# Designing a minibinder against a ubiquitin-like domain

The target was a protein containing a ubiquitin-like domain, and the sequence used may represent only that domain.

Target sequence: MAEVYVVRVTVGNNVQKETKDVPSTETLRTTLENANIDYTRGITTLDGSSLKAGDMDKTYAELGITGRTFLLNVVKADNA

The binding site lay across several target strands, which contributed Thr10 to Asn13, Lys17, Ile43, Thr45, Phe70, Leu72 and Val74. Loops added Asp47 to Ser50, Arg68, and Val75 to Ala77. The site thus combined a largely nonpolar surface with charged and polar neighbors.

Starting binder sequence: QQQQQQELLLQFFRVSLQFMEWLFENNDDDEDRRLLRRTLRGMTRRFEEEGGGDEEIRRVFQEFLEMVERRLA

Here is the predicted structure of the unmutated complex.
């Protein structure tokens, strides 16, 4: 029996932000894509900590996230 | 190039503060407070390891601490 539960995630960047309820089987990448966040720029953090390279393709369940979480992309200002 | 890395770090603190302020304006339950405490610990560690020598980062981090104190009082 699958361990599917709802995670409340606040997702965004320095321009936009939203809080949404997603299934625990959704990947972090899908959450960012659905929020129209360009995660190929800068770094992505989870609850204030940098993500490991492979974590973007893990689900919330695989990461052990069971409650509210905070998914933030920070853009590097190297050419502006 | 160190200046670019410091600018990214400053942006991290600024955006994190803005998001946490926004979060508390829209949510105010026990799970929000637990998230704030986890984020505070992560940001504090990052600040002590990388940000303590930059005046602007120290100012933003201090604003974050003050916001946390008000919400968790």
């Amino acid at each position: 029996m699958a361990e599917v539960y709802v995670v409340r995630v606040t997702v965004g960047n320095n321009v936009q932000k939203e809080t949404k309820d997603v299934p625990s089987t959704e990947t972090l990448r899908t959450t960012l894509e659905n929020a129209n966040i360009d995660y190929t720029r800068g770094i992505t953090t989870l609850d204030g900590s940098s993500l490991k390279a492979g974590d973007m393709d893990k689900t919330y369940a695989e990461l052990g996230i069971t409650g509210r979480t905070f998914l933030l992309n920070v853009v590097k200002a190297d050419n502006a | 190039q160190q200046q670019q890395q410091q600018e990214l770090l400053l942006q991290f603190f600024r955006v994190s503060l803005q998001f946490m302020e926004w979060l508390f304006e829209n949510n105010d339950d026990d799970e929000d407070r637990r998230l704030l405490r986890r984020t505070l610990r992560g940001m504090t560690r990052r600040f002590e390891e990388e940000g303590g020598g930059d005046e602007e980062i120290r100012r933003v981090f201090q604003e974050f601490l003050e916001m946390v104190e008000r919400r968790l009082a």

This 73-residue minibinder met the site with two helices. The first presented mostly hydrophobic side chains, while the second supplied Leu35 and several charged residues. Each variant was made from the best design so far, called the incumbent, and compared with it. Every structure and binding outcome described here was computed, not measured.

## V15T and L23A

In the first helix, binder Val15 lay against target Asn14 and Leu72, and binder Leu23 against target Arg68. Carrying V15T and L23A, the binder was essentially unchanged in predicted binding, so the incumbent stayed.

Thr15 kept valine's partners, probably because the two have similar branched shapes. Ala23 rested on target Phe70, as did binder Phe24, and this repacking may have offset the smaller side chain.

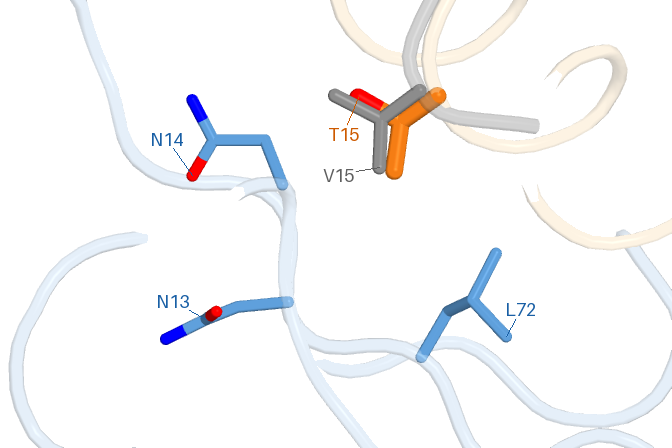
V15T beside target Asn13, Asn14 and Leu72, with the old side chain gray, the new one orange and the target's residues blue. These views use one predicted model apiece and draw its polar contacts as dashes; only those that persist from model to model count as bonds in the text.

## W22D and N27W

Binder Trp22, in the first helix, covered target Thr10, Lys17 and Thr19, while Asn27, in a binder loop, grazed target Arg8 and Arg68. W22D with N27W amounted to a neutral change for modelled binding and was not kept.

Asp22 formed a salt bridge with target Lys17, which may have compensated for the lost aromatic packing. Trp27 found no lasting partner.

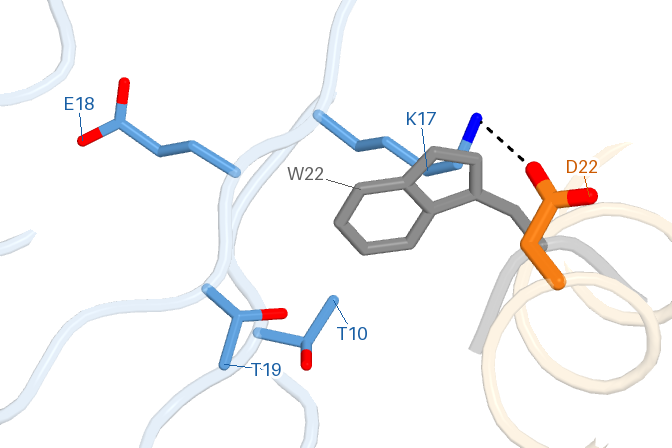
W22D with target Thr10, Lys17, Glu18 and Thr19.

## Q11R and F12Y

These replacements were neighbors in the first helix. Binder Gln11 brushed target Asn14, Val74, Val75 and Ala77, and binder Phe12 packed against target Thr45, Gly48 and Val74. The prediction for the pair was a probable impairment, and the incumbent remained.

No reliable bound arrangement emerged, so contacts could not explain the result. Arginine added length and charge, and tyrosine a hydroxyl, but their effects were inseparable here.

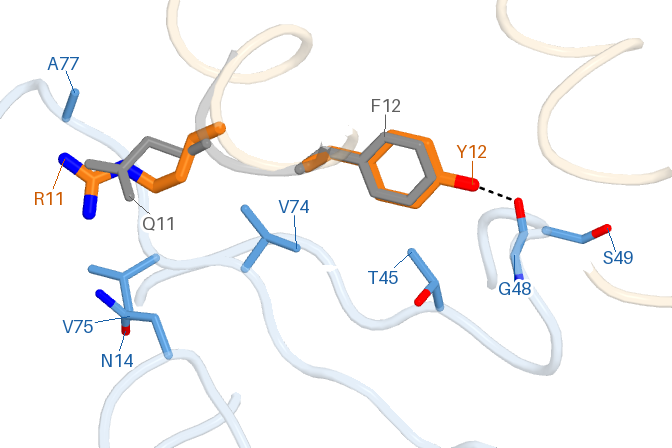
Q11R and F12Y with target Asn14, Thr45, Gly48 and Val74.

## Q4K and R38Y

Gln4, in a loop near the binder's N-terminus, had no steady partner. Arg38, in its second helix, formed a salt bridge with target Asp47 and a hydrogen bond to the backbone of target Arg68. When Q4K and R38Y were introduced, predicted binding was greatly weakened, and both were discarded.

The binder could not be placed with confidence. Tyrosine cannot make a salt bridge, so losing the pairing with Asp47 was a plausible cause, though Q4K may have contributed.

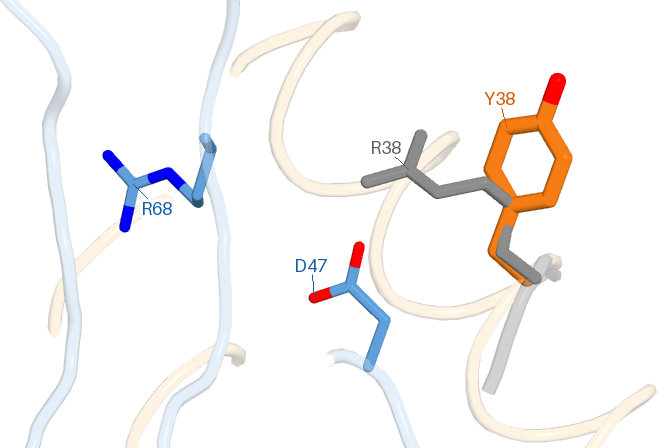
R38Y, overlaid on the incumbent's pose, with target Asp47 and Arg68.

## Q11R and V15A

Binder Gln11 lightly touched target Asn14 and the stretch around Val74, while binder Val15, a helical turn away, contacted target Asn14 and Leu72. The computed affinity of the Q11R and V15A variant came out far behind the incumbent's.

Its pose was uncertain. Alanine may have left a gap that threonine had filled, but Q11R had now appeared in two losing variants and was also suspect.

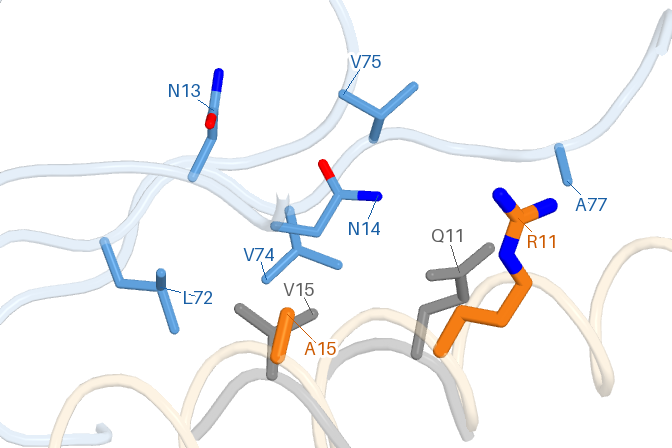
Q11R and V15A, overlaid on the incumbent's pose, with target Asn14, Leu72 and Val74.

## E31K and R46K

In the second helix, binder Glu31 skimmed target Gly67 and Arg68, and binder Arg46 hydrogen-bonded to target Ser50. With E31K and R46K, the binder was impaired in predicted binding, and neither was retained.

The model settled on no dependable pose. Lys31 would have brought positive charge near target Arg68, while Lys46 would have kept its charge but lost arginine's reach and hydrogen-bonding geometry. Either could have mattered.

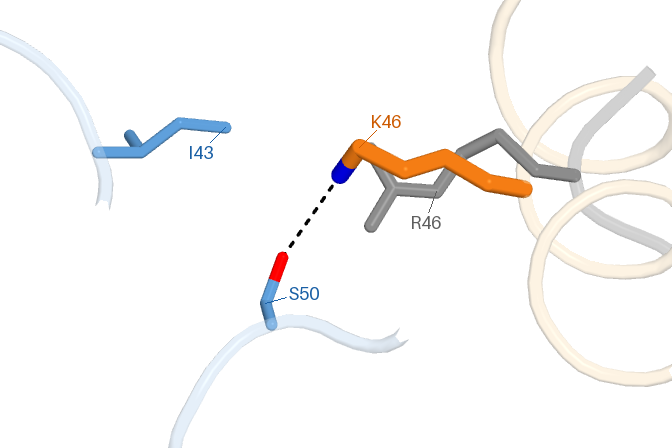
R46K with target Ile43 and Ser50.

## F19Q and L35N

Binder Phe19, in the first helix, packed against target Gly12, Asn13, Lys17, Phe70 and Leu72. Binder Leu35, in the second, sat against target Asp47 and Arg68 through Phe70. F19Q with L35N was a large downgrade to modelled binding and was dropped.

No convincing complex was predicted. Both replacements put polar amides where nonpolar groups had covered target Phe70, probably removing much of the hydrophobic burial.

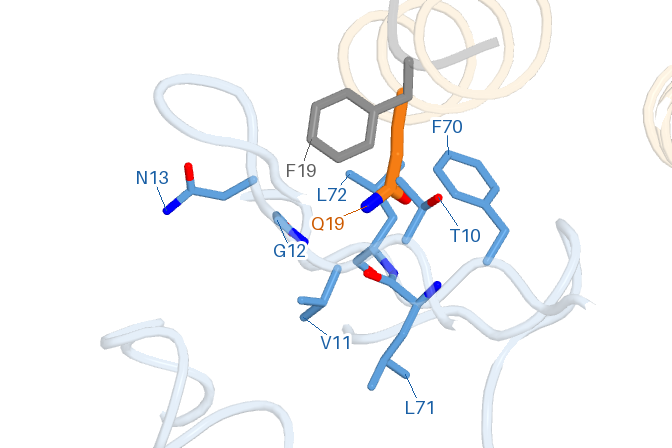
F19Q, overlaid on the incumbent's pose, with target Gly12, Asn13, Phe70 and Leu72.

## Q4E and F19W

Binder Gln4 had no regular contact, whereas binder Phe19 spanned the strands bearing target Gly12 and Phe70. The prediction for Q4E with F19W was a large improvement, and this variant became the incumbent.

Trp19 kept target Gly12, Lys17, Phe70 and Leu72, gave up Asn13, and added Thr10, Val11 and Leu71. Glycine has no side chain, so Gly12 probably left room for the broader ring. Glu4 packed against the oppositely charged target Lys76, and binder Leu23 shifted from target Arg68 to Phe70. The wider aromatic coverage was the likelier explanation, although neither replacement was tested alone.

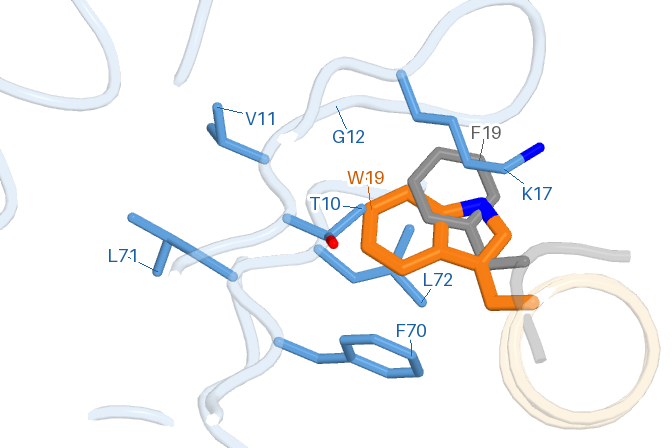
F19W with target Thr10, Val11, Gly12, Lys17, Phe70, Leu71 and Leu72.

## E31D and T39S

Both sites were marginal contacts of the second helix, binder Glu31 with target Gly67 and Arg68, and binder Thr39 with target Asp47 and Gly48. When E31D and T39S entered the incumbent, predicted binding was weakened, so they were not adopted.

Asp31 remained peripheral. Ser39 gained a hydrogen bond to the backbone of target Asp47, and binder Trp19 gained one to that of target Asn13. However, binder Trp22, Leu23 and Arg38 lost packing against target Thr10, Phe70 and Asp47, respectively. The new bonds apparently did not repay the looser fit.

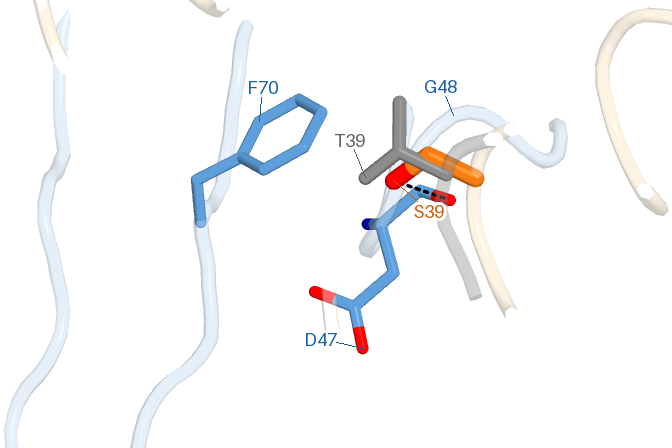
T39S with target Asp47, Gly48 and Phe70.

## Q11Y and F12A

Binder Gln11 grazed target Asn14, Val74 and Val75, and binder Phe12 rested on target Thr45 and Gly48. The expected affinity of the Q11Y and F12A variant fell far behind the incumbent's.

There was no trustworthy pose to inspect. Alanine probably left the Thr45 and Gly48 surface uncovered, and a ring at the adjacent position, pointing elsewhere around the helix, was unlikely to substitute.

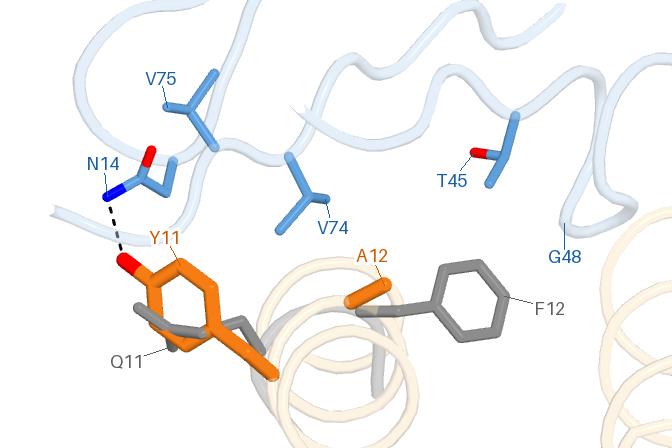
Q11Y and F12A with target Asn14, Thr45, Gly48 and Val74.

## F12E and L35F

Binder Phe12 covered target Thr45 and Gly48, while binder Leu35 fitted against target Asp47, Arg68, Thr69 and Phe70. Carrying F12E and L35F, the binder was severely impaired in predicted binding, and the incumbent stood.

Its placement was unresolved. Glutamate would be costly to bury where a ring had been, and phenylalanine, though hydrophobic, may have been too bulky for leucine's space.

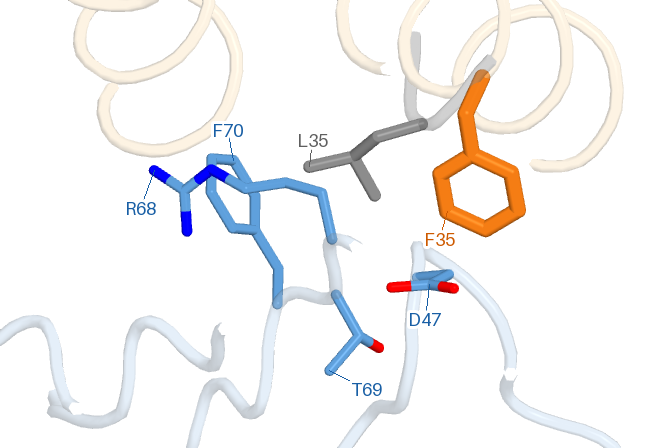
L35F, overlaid on the incumbent's pose, with target Asp47, Arg68, Thr69 and Phe70.

## W19E and R46T

Binder Trp19 covered the center of the site, and binder Arg46 hydrogen-bonded to target Ser50. W19E with R46T represented a major downgrade to computed binding and was set aside.

Glu19 formed a salt bridge with target Lys17 and still touched Phe70, but the ring's other packing vanished. Thr46 only brushed target Gly48 and Ser49. A bridge to Lys17 had accompanied a neutral result at position 22, but here it apparently could not make up for the losses.

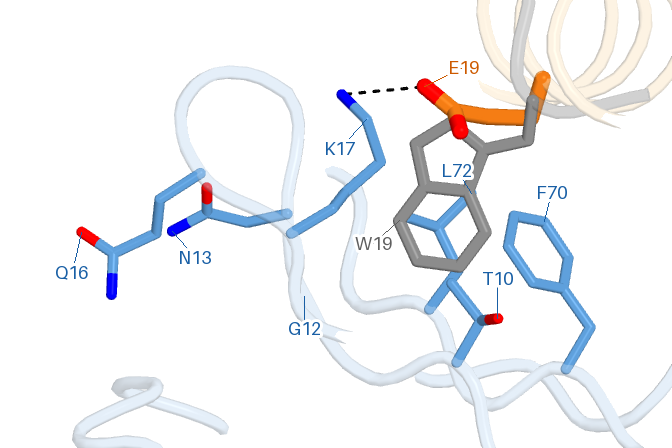
W19E with target Thr10, Gly12, Lys17, Phe70 and Leu72.

## E4L and S16Q

Binder Glu4 lay against target Lys76, and binder Ser16, in the first helix, scarcely reached target Leu72. For E4L with S16Q, the prediction was a probable improvement, and both were carried forward.

The longer Gln16 packed on target Leu72, plausibly filling space that serine had left empty. Leu4 still contacted target Lys76, suggesting that a negative charge there was dispensable. Binder Leu23 and Thr39 also gained packing on target Arg68 and Asp47, respectively. The credit could not be divided between the replacements.

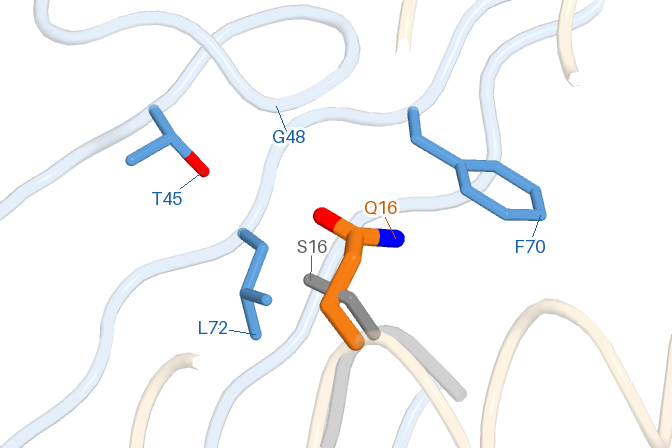
S16Q with target Thr45, Gly48, Phe70 and Leu72.

## L8I and M43F

Binder Leu8, in the first helix, nestled against target Gly42, Ile43, Val74 and Val75. Binder Met43, in the second, just touched target Gly48. When L8I and M43F were introduced, modelled binding was sharply weakened, and both were rejected.

No clear pose resulted. Isoleucine branches closer to the backbone than leucine and may have fitted poorly, or the rigid Phe43 may have crowded the interface.

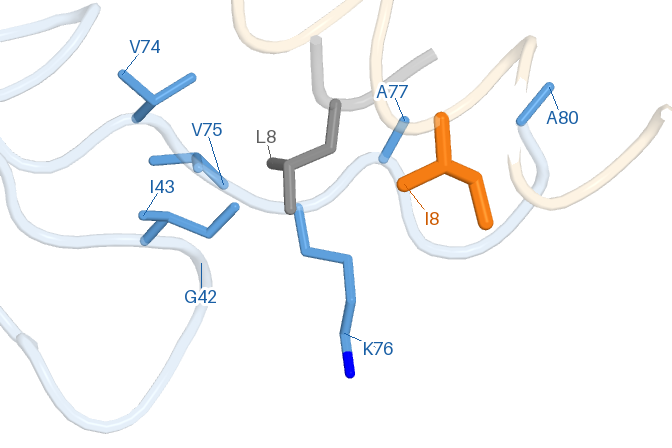
L8I with target Gly42, Ile43, Val74 and Val75.

## E7D and Q11H

In the first helix, binder Glu7 made glancing contact with target Lys76, and binder Gln11 now packed on target Ala77. The predicted affinity of the E7D and Q11H variant came out far behind, leaving the incumbent in place.

With no reliable pose, the size of the loss went unexplained. Aspartate favors helices less than glutamate does, and histidine is less flexible than glutamine, so either might have disturbed this end of the interface.

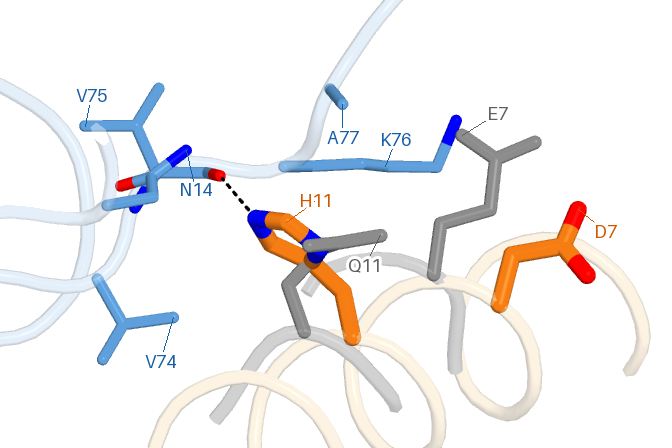
E7D and Q11H with target Val74, Val75, Lys76 and Ala77.

## E7R and R46H

Binder Glu7 sat at the fringe of target Lys76, and binder Arg46 bonded to target Ser50. With E7R and R46H, the binder was greatly impaired in computed binding, and neither was kept.

Arg7 had no steady partner. His46 hydrogen-bonded to both the side chain and backbone of target Ser50, yet binder Leu8 lost target Gly42, Val74 and Val75. Repulsion between Arg7 and target Lys76, or a shift accommodating the shorter histidine, may have pulled Leu8 away.

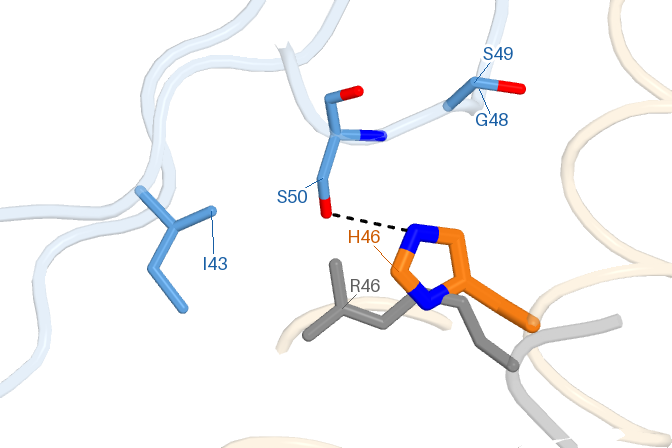
R46H with target Ile43, Gly48, Ser49 and Ser50.

## L35R and R46H

In the second helix, binder Leu35 packed between target Asp47 and the Arg68 to Phe70 segment, while binder Arg46 reached target Ser50. L35R with R46H was a steep downgrade to predicted binding and was discarded.

The complex was not confidently modelled. Arg35 would have placed a long, charged group in a snug space beside target Arg68. However, R46H had also been in the preceding variant and could have shared the blame.

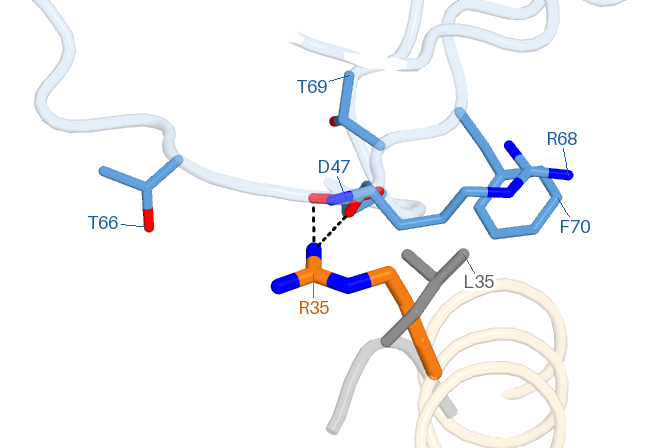
L35R with target Asp47, Arg68, Thr69 and Phe70.

## F12Y and D32S

Binder Phe12 packed on target Ile43, Thr45, Gly48 and Val74. Binder Asp32, in the second helix, had originally formed a salt bridge with target Arg68 but now hardly touched it. The prediction for F12Y with D32S was a probable improvement, and the variant became the incumbent.

Tyr12 retained Ile43, Thr45 and Val74 and hydrogen-bonded to the backbone of target Gly48, while Ser32 made no steady contact. Binder Gln5 and Gln16 gained hydrogen bonds to target Lys76 and Thr45, respectively, although some packing was lost elsewhere. Tyrosine plausibly helped by adding a bond while preserving the ring. Its earlier loss alongside Q11R may have reflected that partner or the different background.

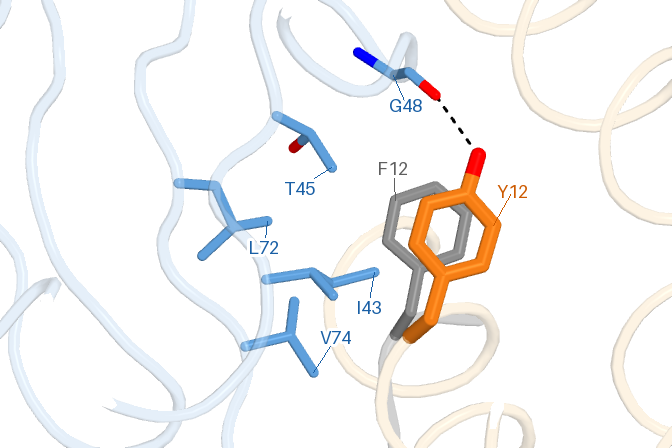
F12Y with target Ile43, Thr45, Gly48, Leu72 and Val74.

## What this target wants from a binder

The last incumbent was the best design overall. It differed from the start by Q4L, F12Y, S16Q, F19W and D32S, had a confidently modelled interface, and was predicted to bind far better.

Final binder sequence: QQQLQQELLLQYFRVQLQWMEWLFENNDDDESRRLLRRTLRGMTRRFEEEGGGDEEIRRVFQEFLEMVERRLA

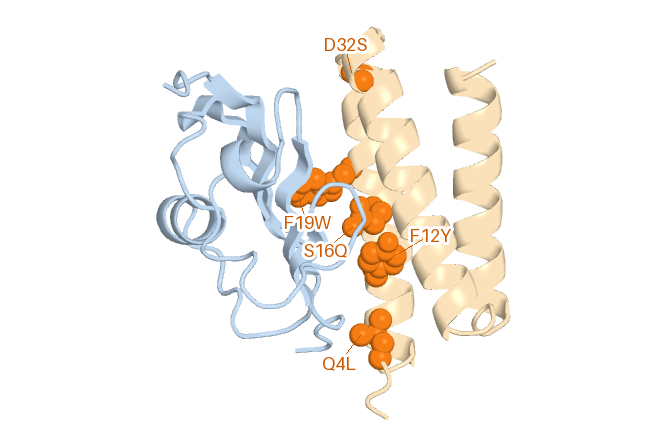
The final complex, with the target pale blue, the binder pale orange and the side chains that differ from the start as orange spheres.

The predictions favored a large aromatic at binder position 19, with tryptophan spanning target Gly12, Phe70 and Leu72. They favored another ring at position 12, where tyrosine covered target Thr45 and Val74 and bonded to the Gly48 backbone. Around these, they favored leucine at 8 against target Val74 and Val75, a valine-sized group at 15, glutamine at 16 near target Leu72 and Thr45, and Gln11 left in place.

On the second helix, the predictions favored Leu35 against target Phe70, Arg38 paired with target Asp47, and Arg46 reaching target Ser50. Binder positions 22, 23, 27 and 32 appeared more tolerant.

The predictions disfavored trading the central rings for small or charged groups or an amide, changing the shape of the leucines at 8 and 35, and gaining hydrogen bonds at the expense of packing. Because replacements always came in pairs, each preference for a single position remained an inference.